Q: The target is the glycerol operon regulatory protein: MRSVDRAVSVLEILARLGEAGVTEIAVELGVHKSTAFRLLGVLENRGLVAQTKDRGKYHLGAGVLRLAGRRPCASTSRRRASRSAGSSPTSWVRR

The starting nanobody, numbered sequentially along its chain: QVQLQESGGGLVQPGGSLRLSCAASGSIADIFRMGWYRQPPGKQREWVATIFLNGRTEYADSVKGRFAISRDNAKNTVYLQMNDLKPEDTAVYYCNAPTEDGDSWGQGTQVTVSS

Predicted complex (target, then binder):
């Protein structure tokens, strides 16, 4: 499953760096530039990365936002109580 | 490296149509995206449209609904159908494909929309 692992790594590298060129991605992955180029092409075809023409660098594409939008937001607790003070619970506890 | 040659440009009246062709020197079946750009007189080159290997297309806002990009892998050719042309569409149109060392560009074809 090396190709799948490498494709995921490209996404993680771009999340960390913000943007990177083919050579930078190849160095981060420890692969030849042609391999990095093919990985980026597959990801771009699916919209998971994008390249601006003027800079020649890749960044995460809108497809990542689409995938993230289907994730349930089930995390805890720490919700908005931390934002609005003066709520009942806080004043009850404090008193 | 793929070599690209554009054709199909010309003089057309406003509201008219043209179809540009971009012939590649080799197979485009494995090229993940190909695009059209244009350079209006006295301005910088600007992006027009992109087609991806899976058939997905993207367009600049200024041409959405009027232009259609397509590809024919058997002929190693990408097309730009331009409808409802306006004077501001006057430009040299370039075909583009990525390579691992940067992009390959054609020599361009002139489109002039004149009332």
């Amino acid at each position: 499953m090396r190709s799948v692992d490498r494709a995921v790594s490209v996404l993680e590298i771009l999340a960390r760096l913000g943007e990177a060129g083919v050579t930078e991605i190849a160095v981060e992955l420890g692969v030849h530039k042609s391999t990095a180029f093919r990985l980026l092409g597959v990801l771009e075809n699916r919209g998971l990365v994008a390249q601006t023409k003027d800079r020649g660098k890749y960044h995460l594409g809108a497809g990542v936002l689409r995938l993230a939008g289907r994730r349930p937001c089930a995390s805890t607790s720490r919700r908005r109580a931390s934002r609005s003070a003066g709520s009942s619970p806080t004043s009850w506890v404090r008193r | 490296q793929v070599q690209l040659q554009e054709s199909g440009g010309g003089l057309v009246q406003p509201g008219g149509s043209l179809r540009l062709s971009c012939a590649a020197s080799g197979s485009i079946a494995d090229i993940f995206r190909m695009g059209w750009y244009r350079q209006p007189p006295g301005k910088q080159r600007e992006w027009v449209a992109t087609i991806f290997l899976n058939g997905r297309t993207e367009y600049a806002d200024s041409v959405k609904g009027r232009f259609a990009i397509s590809r024919d892998n058997a002929k190693n050719t990408v097309y730009l159908q331009m409808n409802d042309l306006k004077p501001e569409d006057t430009a040299v149109y370039y075909c583009n494909a990525p390579t691992e060392d940067g992009d390959s560009w054609g020599q361009g074809t002139q489109v002039t929309v004149s009332s």

A: All structures and binding effects here are predictions from modelled interfaces, not measurements.

Q: The first trial mutates the binder with F32→Y + N96→Y. F32, in CDR1, rests on target G41 and V42; N96, in CDR3, has no stable contact. Is this variant a weaker or stronger partner?

A: Weaker, it appears. No reliable pose emerges, and neither mutation can be blamed alone. The starting design remains the reference.

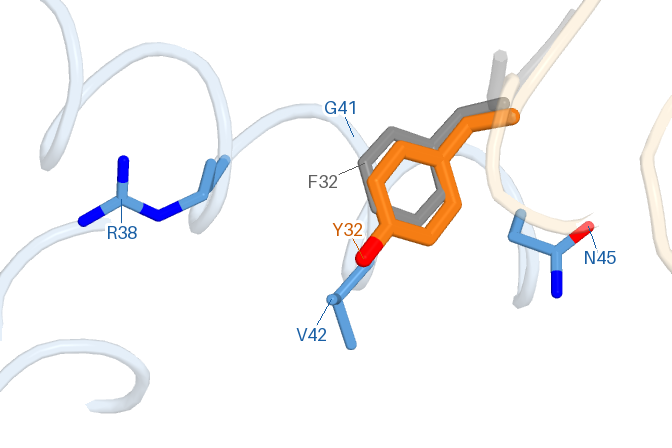
F32→Y near target G41 and V42, with the old side chain gray, the new one orange and target residues blue. In every panel, a dashed line is a polar contact in that particular model; the discussion ignores those that don't recur across predictions.

Q: Binder F52, in CDR2, lies against target E44 and N45. Is F52→D deleterious to binding?

A: Yes, severely, by prediction. The binder has no dependable pose. Aspartate probably both sacrifices the ring's packing and repels target E44.

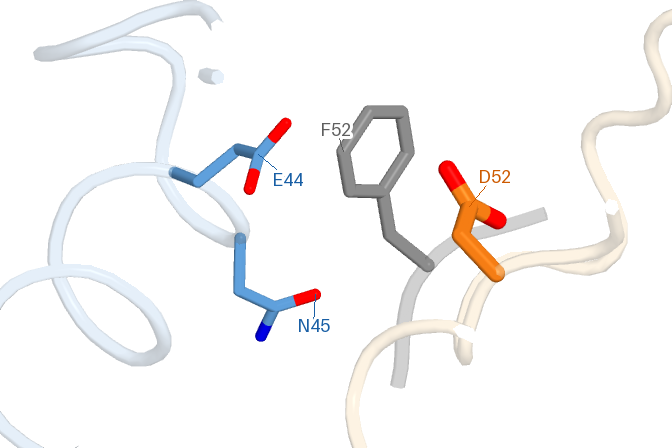
F52→D beside target E44 and N45.

Q: Binder R33, in CDR1, packs and forms a salt bridge with target E44 and hydrogen-bonds to target Q51. D103, in CDR3, has no lasting contact. Would R33→K + D103→N make the binder better?

A: Probably, yes, by a lot; this becomes the reference. Lysine keeps arginine's contacts, while N103 packs against target R55 and hydrogen-bonds to its backbone. Binder F32 gains a backbone hydrogen bond to target N45, and framework Y37 bonds to target K53's backbone. Either mutation, or both, could be responsible.

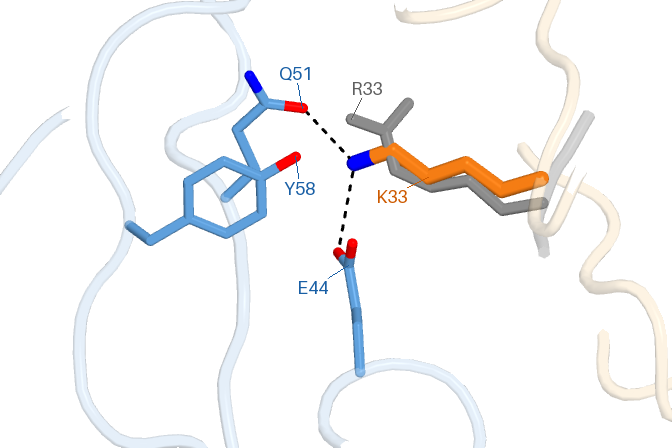
R33→K with target E44 and Q51.

Q: Binder F32 now touches target F37, G41 and E44, besides bonding to N45. What happens to binding with F32→R?

A: It is predicted to weaken. Arginine still reaches target F37 and G41, and binder P98 gains target R55, but binder residues 32, 52 and 53 lose their hold on target N45. A flexible, charged chain may sit less well on this helix than a ring.

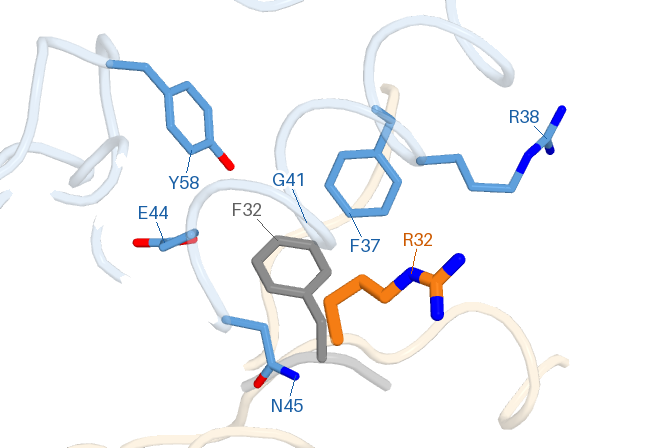
F32→R near target F37, G41, E44 and N45.

Q: Is F52→G, removing the binder's ring from target E44 and N45, an improvement or a regression?

A: A large predicted regression. Glycine makes no stable contact, and binder F32, L53 and N54 lose backbone hydrogen bonds to target N45, though binder R56 gains a bond to its backbone. The ring seems to brace the surrounding loops.

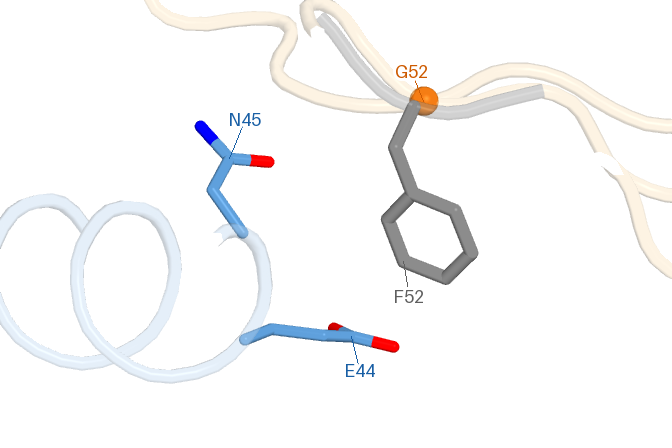
F52→G beside target E44 and N45.

Q: Binder N103 lies against target R55 and bonds to its backbone. Is N103→E a weaker or stronger partner?

A: Weaker, it appears. Glutamate forms a salt bridge with target R55, but the backbone bond goes, as does binder F52's packing on target N45. The charge pair apparently cannot repay those losses.

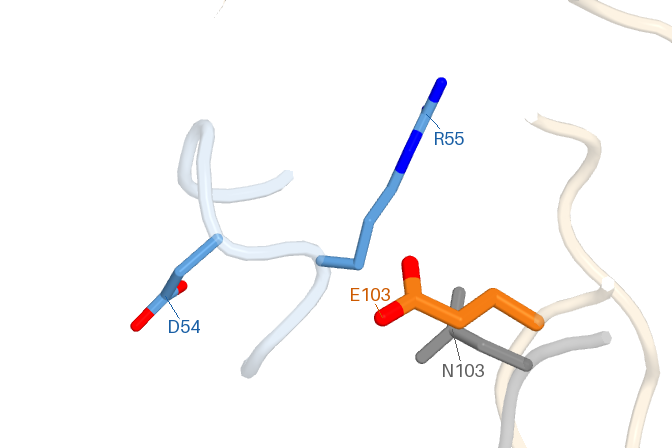
N103→E near target D54 and R55.

Q: Binder R56, in CDR2, hydrogen-bonds to target E44's backbone; E100, in CDR3, touches target K33, S34 and F37. Is R56→E + E100→D deleterious?

A: Yes, strongly so in the model, which finds no trustworthy pose. Glutamate could repel target E44, and aspartate has less reach, but their effects cannot be separated.

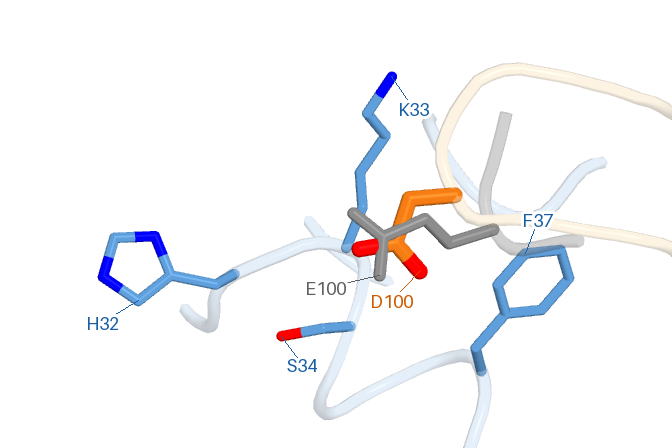
E100→D near target K33, S34 and F37.

Q: Binder N96 only grazes target R55. Would N96→Q make the binder better?

A: Probably not; it looks worse. Glutamine finds no steady partner, and binder F32 loses its backbone bond to target N45. The longer side chain may nudge the loops out of place.

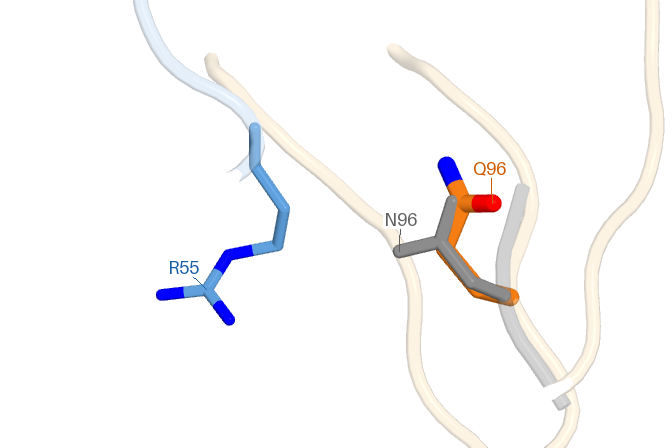
N96→Q near target R55.

Q: Binder L53, in CDR2, hydrogen-bonds through its backbone to target N45. What happens with L53→Y?

A: Predicted binding improves, and Y53 joins K33 and N103 in the reference. The backbone bond stays, and binder P98 now packs against target R55. The tyrosine ring adds no contact, so the reason is unclear.

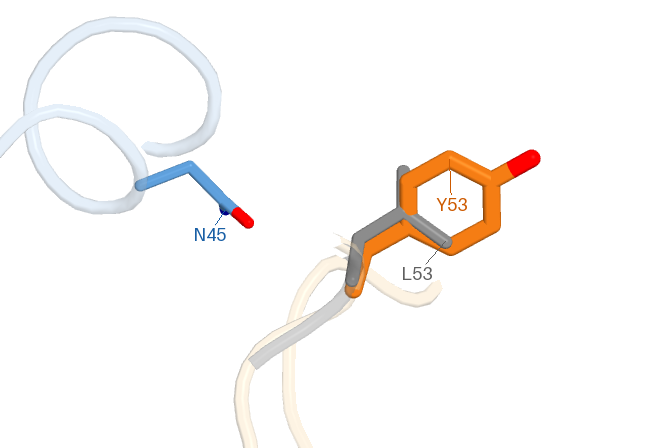
L53→Y beside target N45.

Q: Binder F32 now covers target F37, R38 and G41 and bonds to N45; binder E100 rests on target S34 and F37. Is F32→E + E100→F an improvement or a regression?

A: A steep predicted regression, with no convincing pose. Losing the ring at 32 may matter, but so may the new bulk at 100.

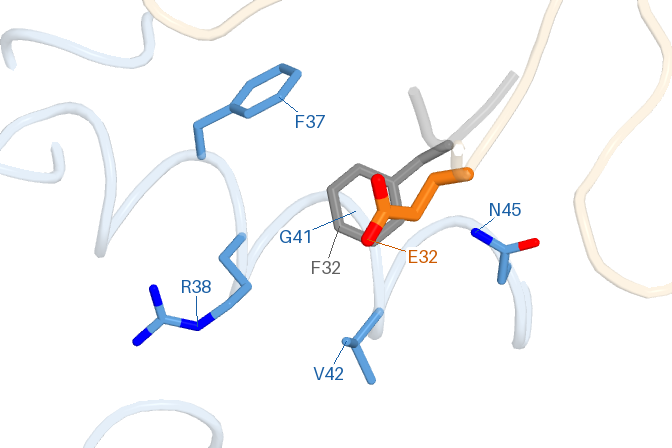
F32→E near target F37, R38 and G41.

Q: Binder K33 pairs with target E44, bonds to Q51 and packs against the like-charged R55. Is the reversion K33→R a weaker or stronger partner?

A: Much weaker, it appears. Arginine keeps target E44 and Q51, and binder Y37 gains packing on target K53, but binder T50, N96 and P98 lose contacts with target R55. The bulkier group probably displaces R55, suggesting that lysine contributed to the earlier gain.

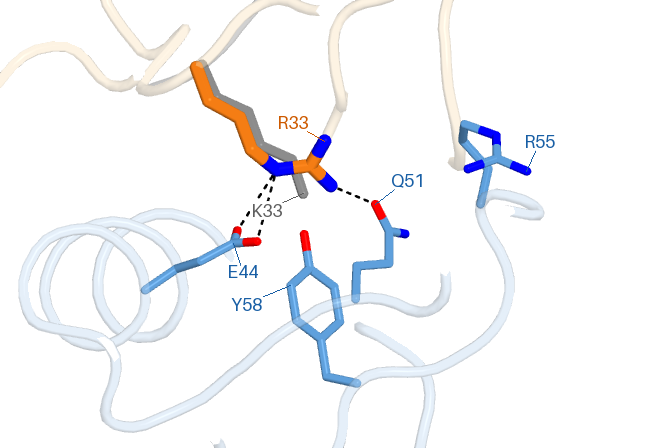
K33→R with target E44, Q51 and R55.

Q: Is F52→L deleterious, given that the binder's ring spans target E44 and N45?

A: Yes, the prediction is weaker binding. Leucine touches only E44, and binder F32 loses its backbone bond to target N45. Hydrophobicity seems to cover only part of the ring's job.

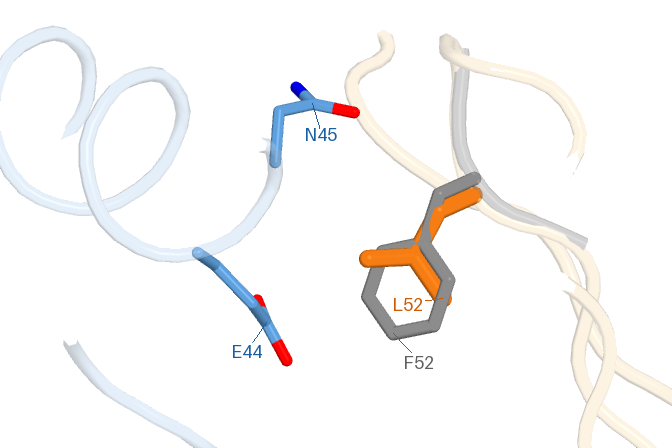
F52→L beside target E44 and N45.

Q: Binder N54, in CDR2, packs and hydrogen-bonds with target N45, while binder E100 rests on target S34 and F37. Would N54→S + E100→P make the binder better?

A: Probably not; it looks unchanged, so the reference stands. Serine still packs and bonds with N45, and proline keeps S34 and F37, though binder T50 loses its bond to target R55. Position 100 seems not to require a charge.

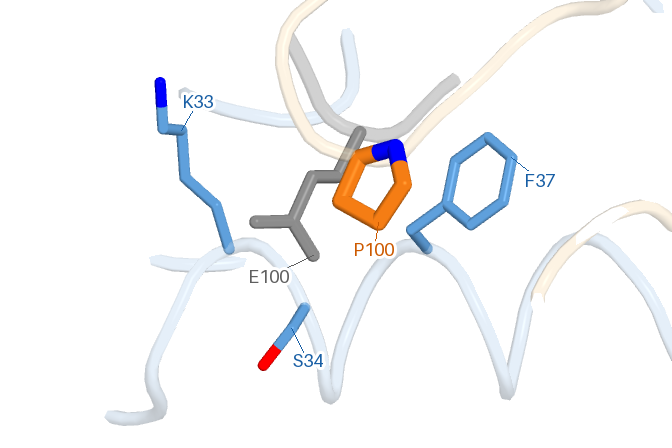
E100→P near target S34 and F37.

Q: Binder K33 contacts target E44, Q51 and R55, and T99, in CDR3, just brushes target F37. What happens with K33→R + T99→D?

A: Predicted binding gets much weaker. Arginine holds E44 and Q51, and aspartate barely reaches F37. Binder Y37 loses target R55, and binder F32 shifts from target R38 to E44. Arginine alone is already very costly, so aspartate's effect is unknown.

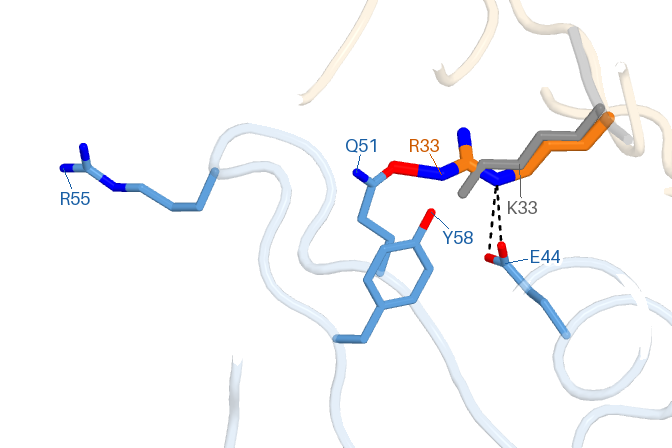
K33→R with target E44, Q51 and R55.

Q: Is F32→L, replacing the binder's ring over target F37, R38 and G41, an improvement or a regression?

A: A large regression, as modelled. Leucine keeps target G41 and the backbone bond to N45 but misses F37 and R38. A broad, flat side chain likely suits the opening left by glycine.

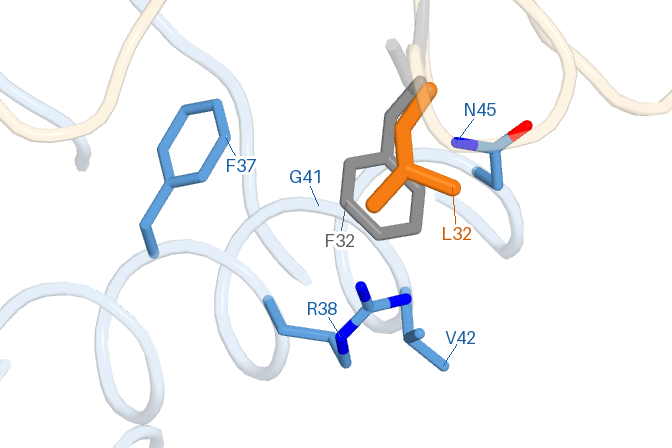
F32→L near target F37, R38 and G41.

Q: With binder F32 on that same patch and N103 bonded to target R55's backbone, is F32→Y + N103→S a weaker or stronger partner?

A: Apparently neither. Tyrosine keeps target F37, G41 and N45, trades R38 for E44, and hydrogen-bonds to target E44 and Y58. Serine hardly touches target R55, which also loses binder T50 and P98, and binder N54 stops packing on target N45. Gains and losses may cancel.

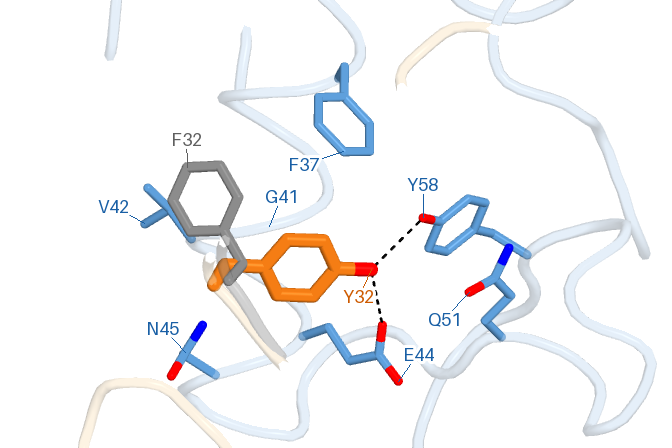
F32→Y among target F37, G41, E44 and Y58.

Q: Which design is best overall, and what does this target want?

A: The best carries R33→K + L53→Y + D103→N and is predicted to bind far better than the start, with a moderately confident interface: QVQLQESGGGLVQPGGSLRLSCAASGSIADIFKMGWYRQPPGKQREWVATIFYNGRTEYADSVKGRFAISRDNAKNTVYLQMNDLKPEDTAVYYCNAPTEDGNSWGQGTQVTVSS

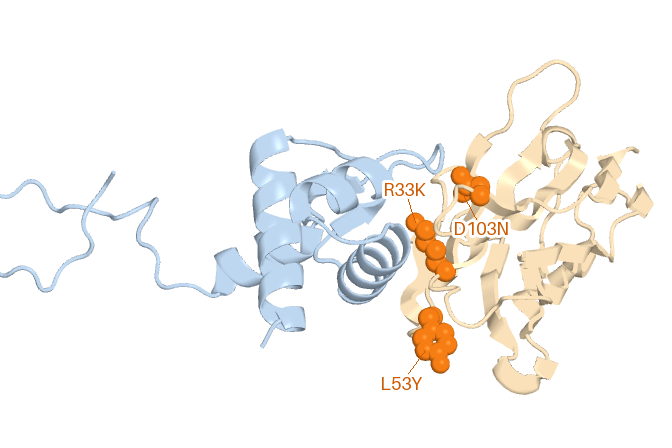
The final complex, target pale blue and binder pale orange, with side chains that differ from the start as orange spheres.

The predictions favor aromatic rings at binder 32, over target F37, R38 and G41, and at binder 52, against target E44 and N45. Phenylalanine serves at both, and tyrosine at 32 is tolerated alongside S103. Binder 33 does best as lysine, pairing with target E44 while apparently leaving room for target R55 among binder Y37, T50, N96, P98 and N103.

They also favor asparagine at binder 96 and 103, tyrosine over leucine at 53, and intact backbone bonds from binder 32, 53 and 54 to target N45. Serine at 54 and proline at 100 are accepted together. They disfavor arginine at 33, glutamine at 96, glutamate at 103, and nonaromatic replacements at 32 or 52.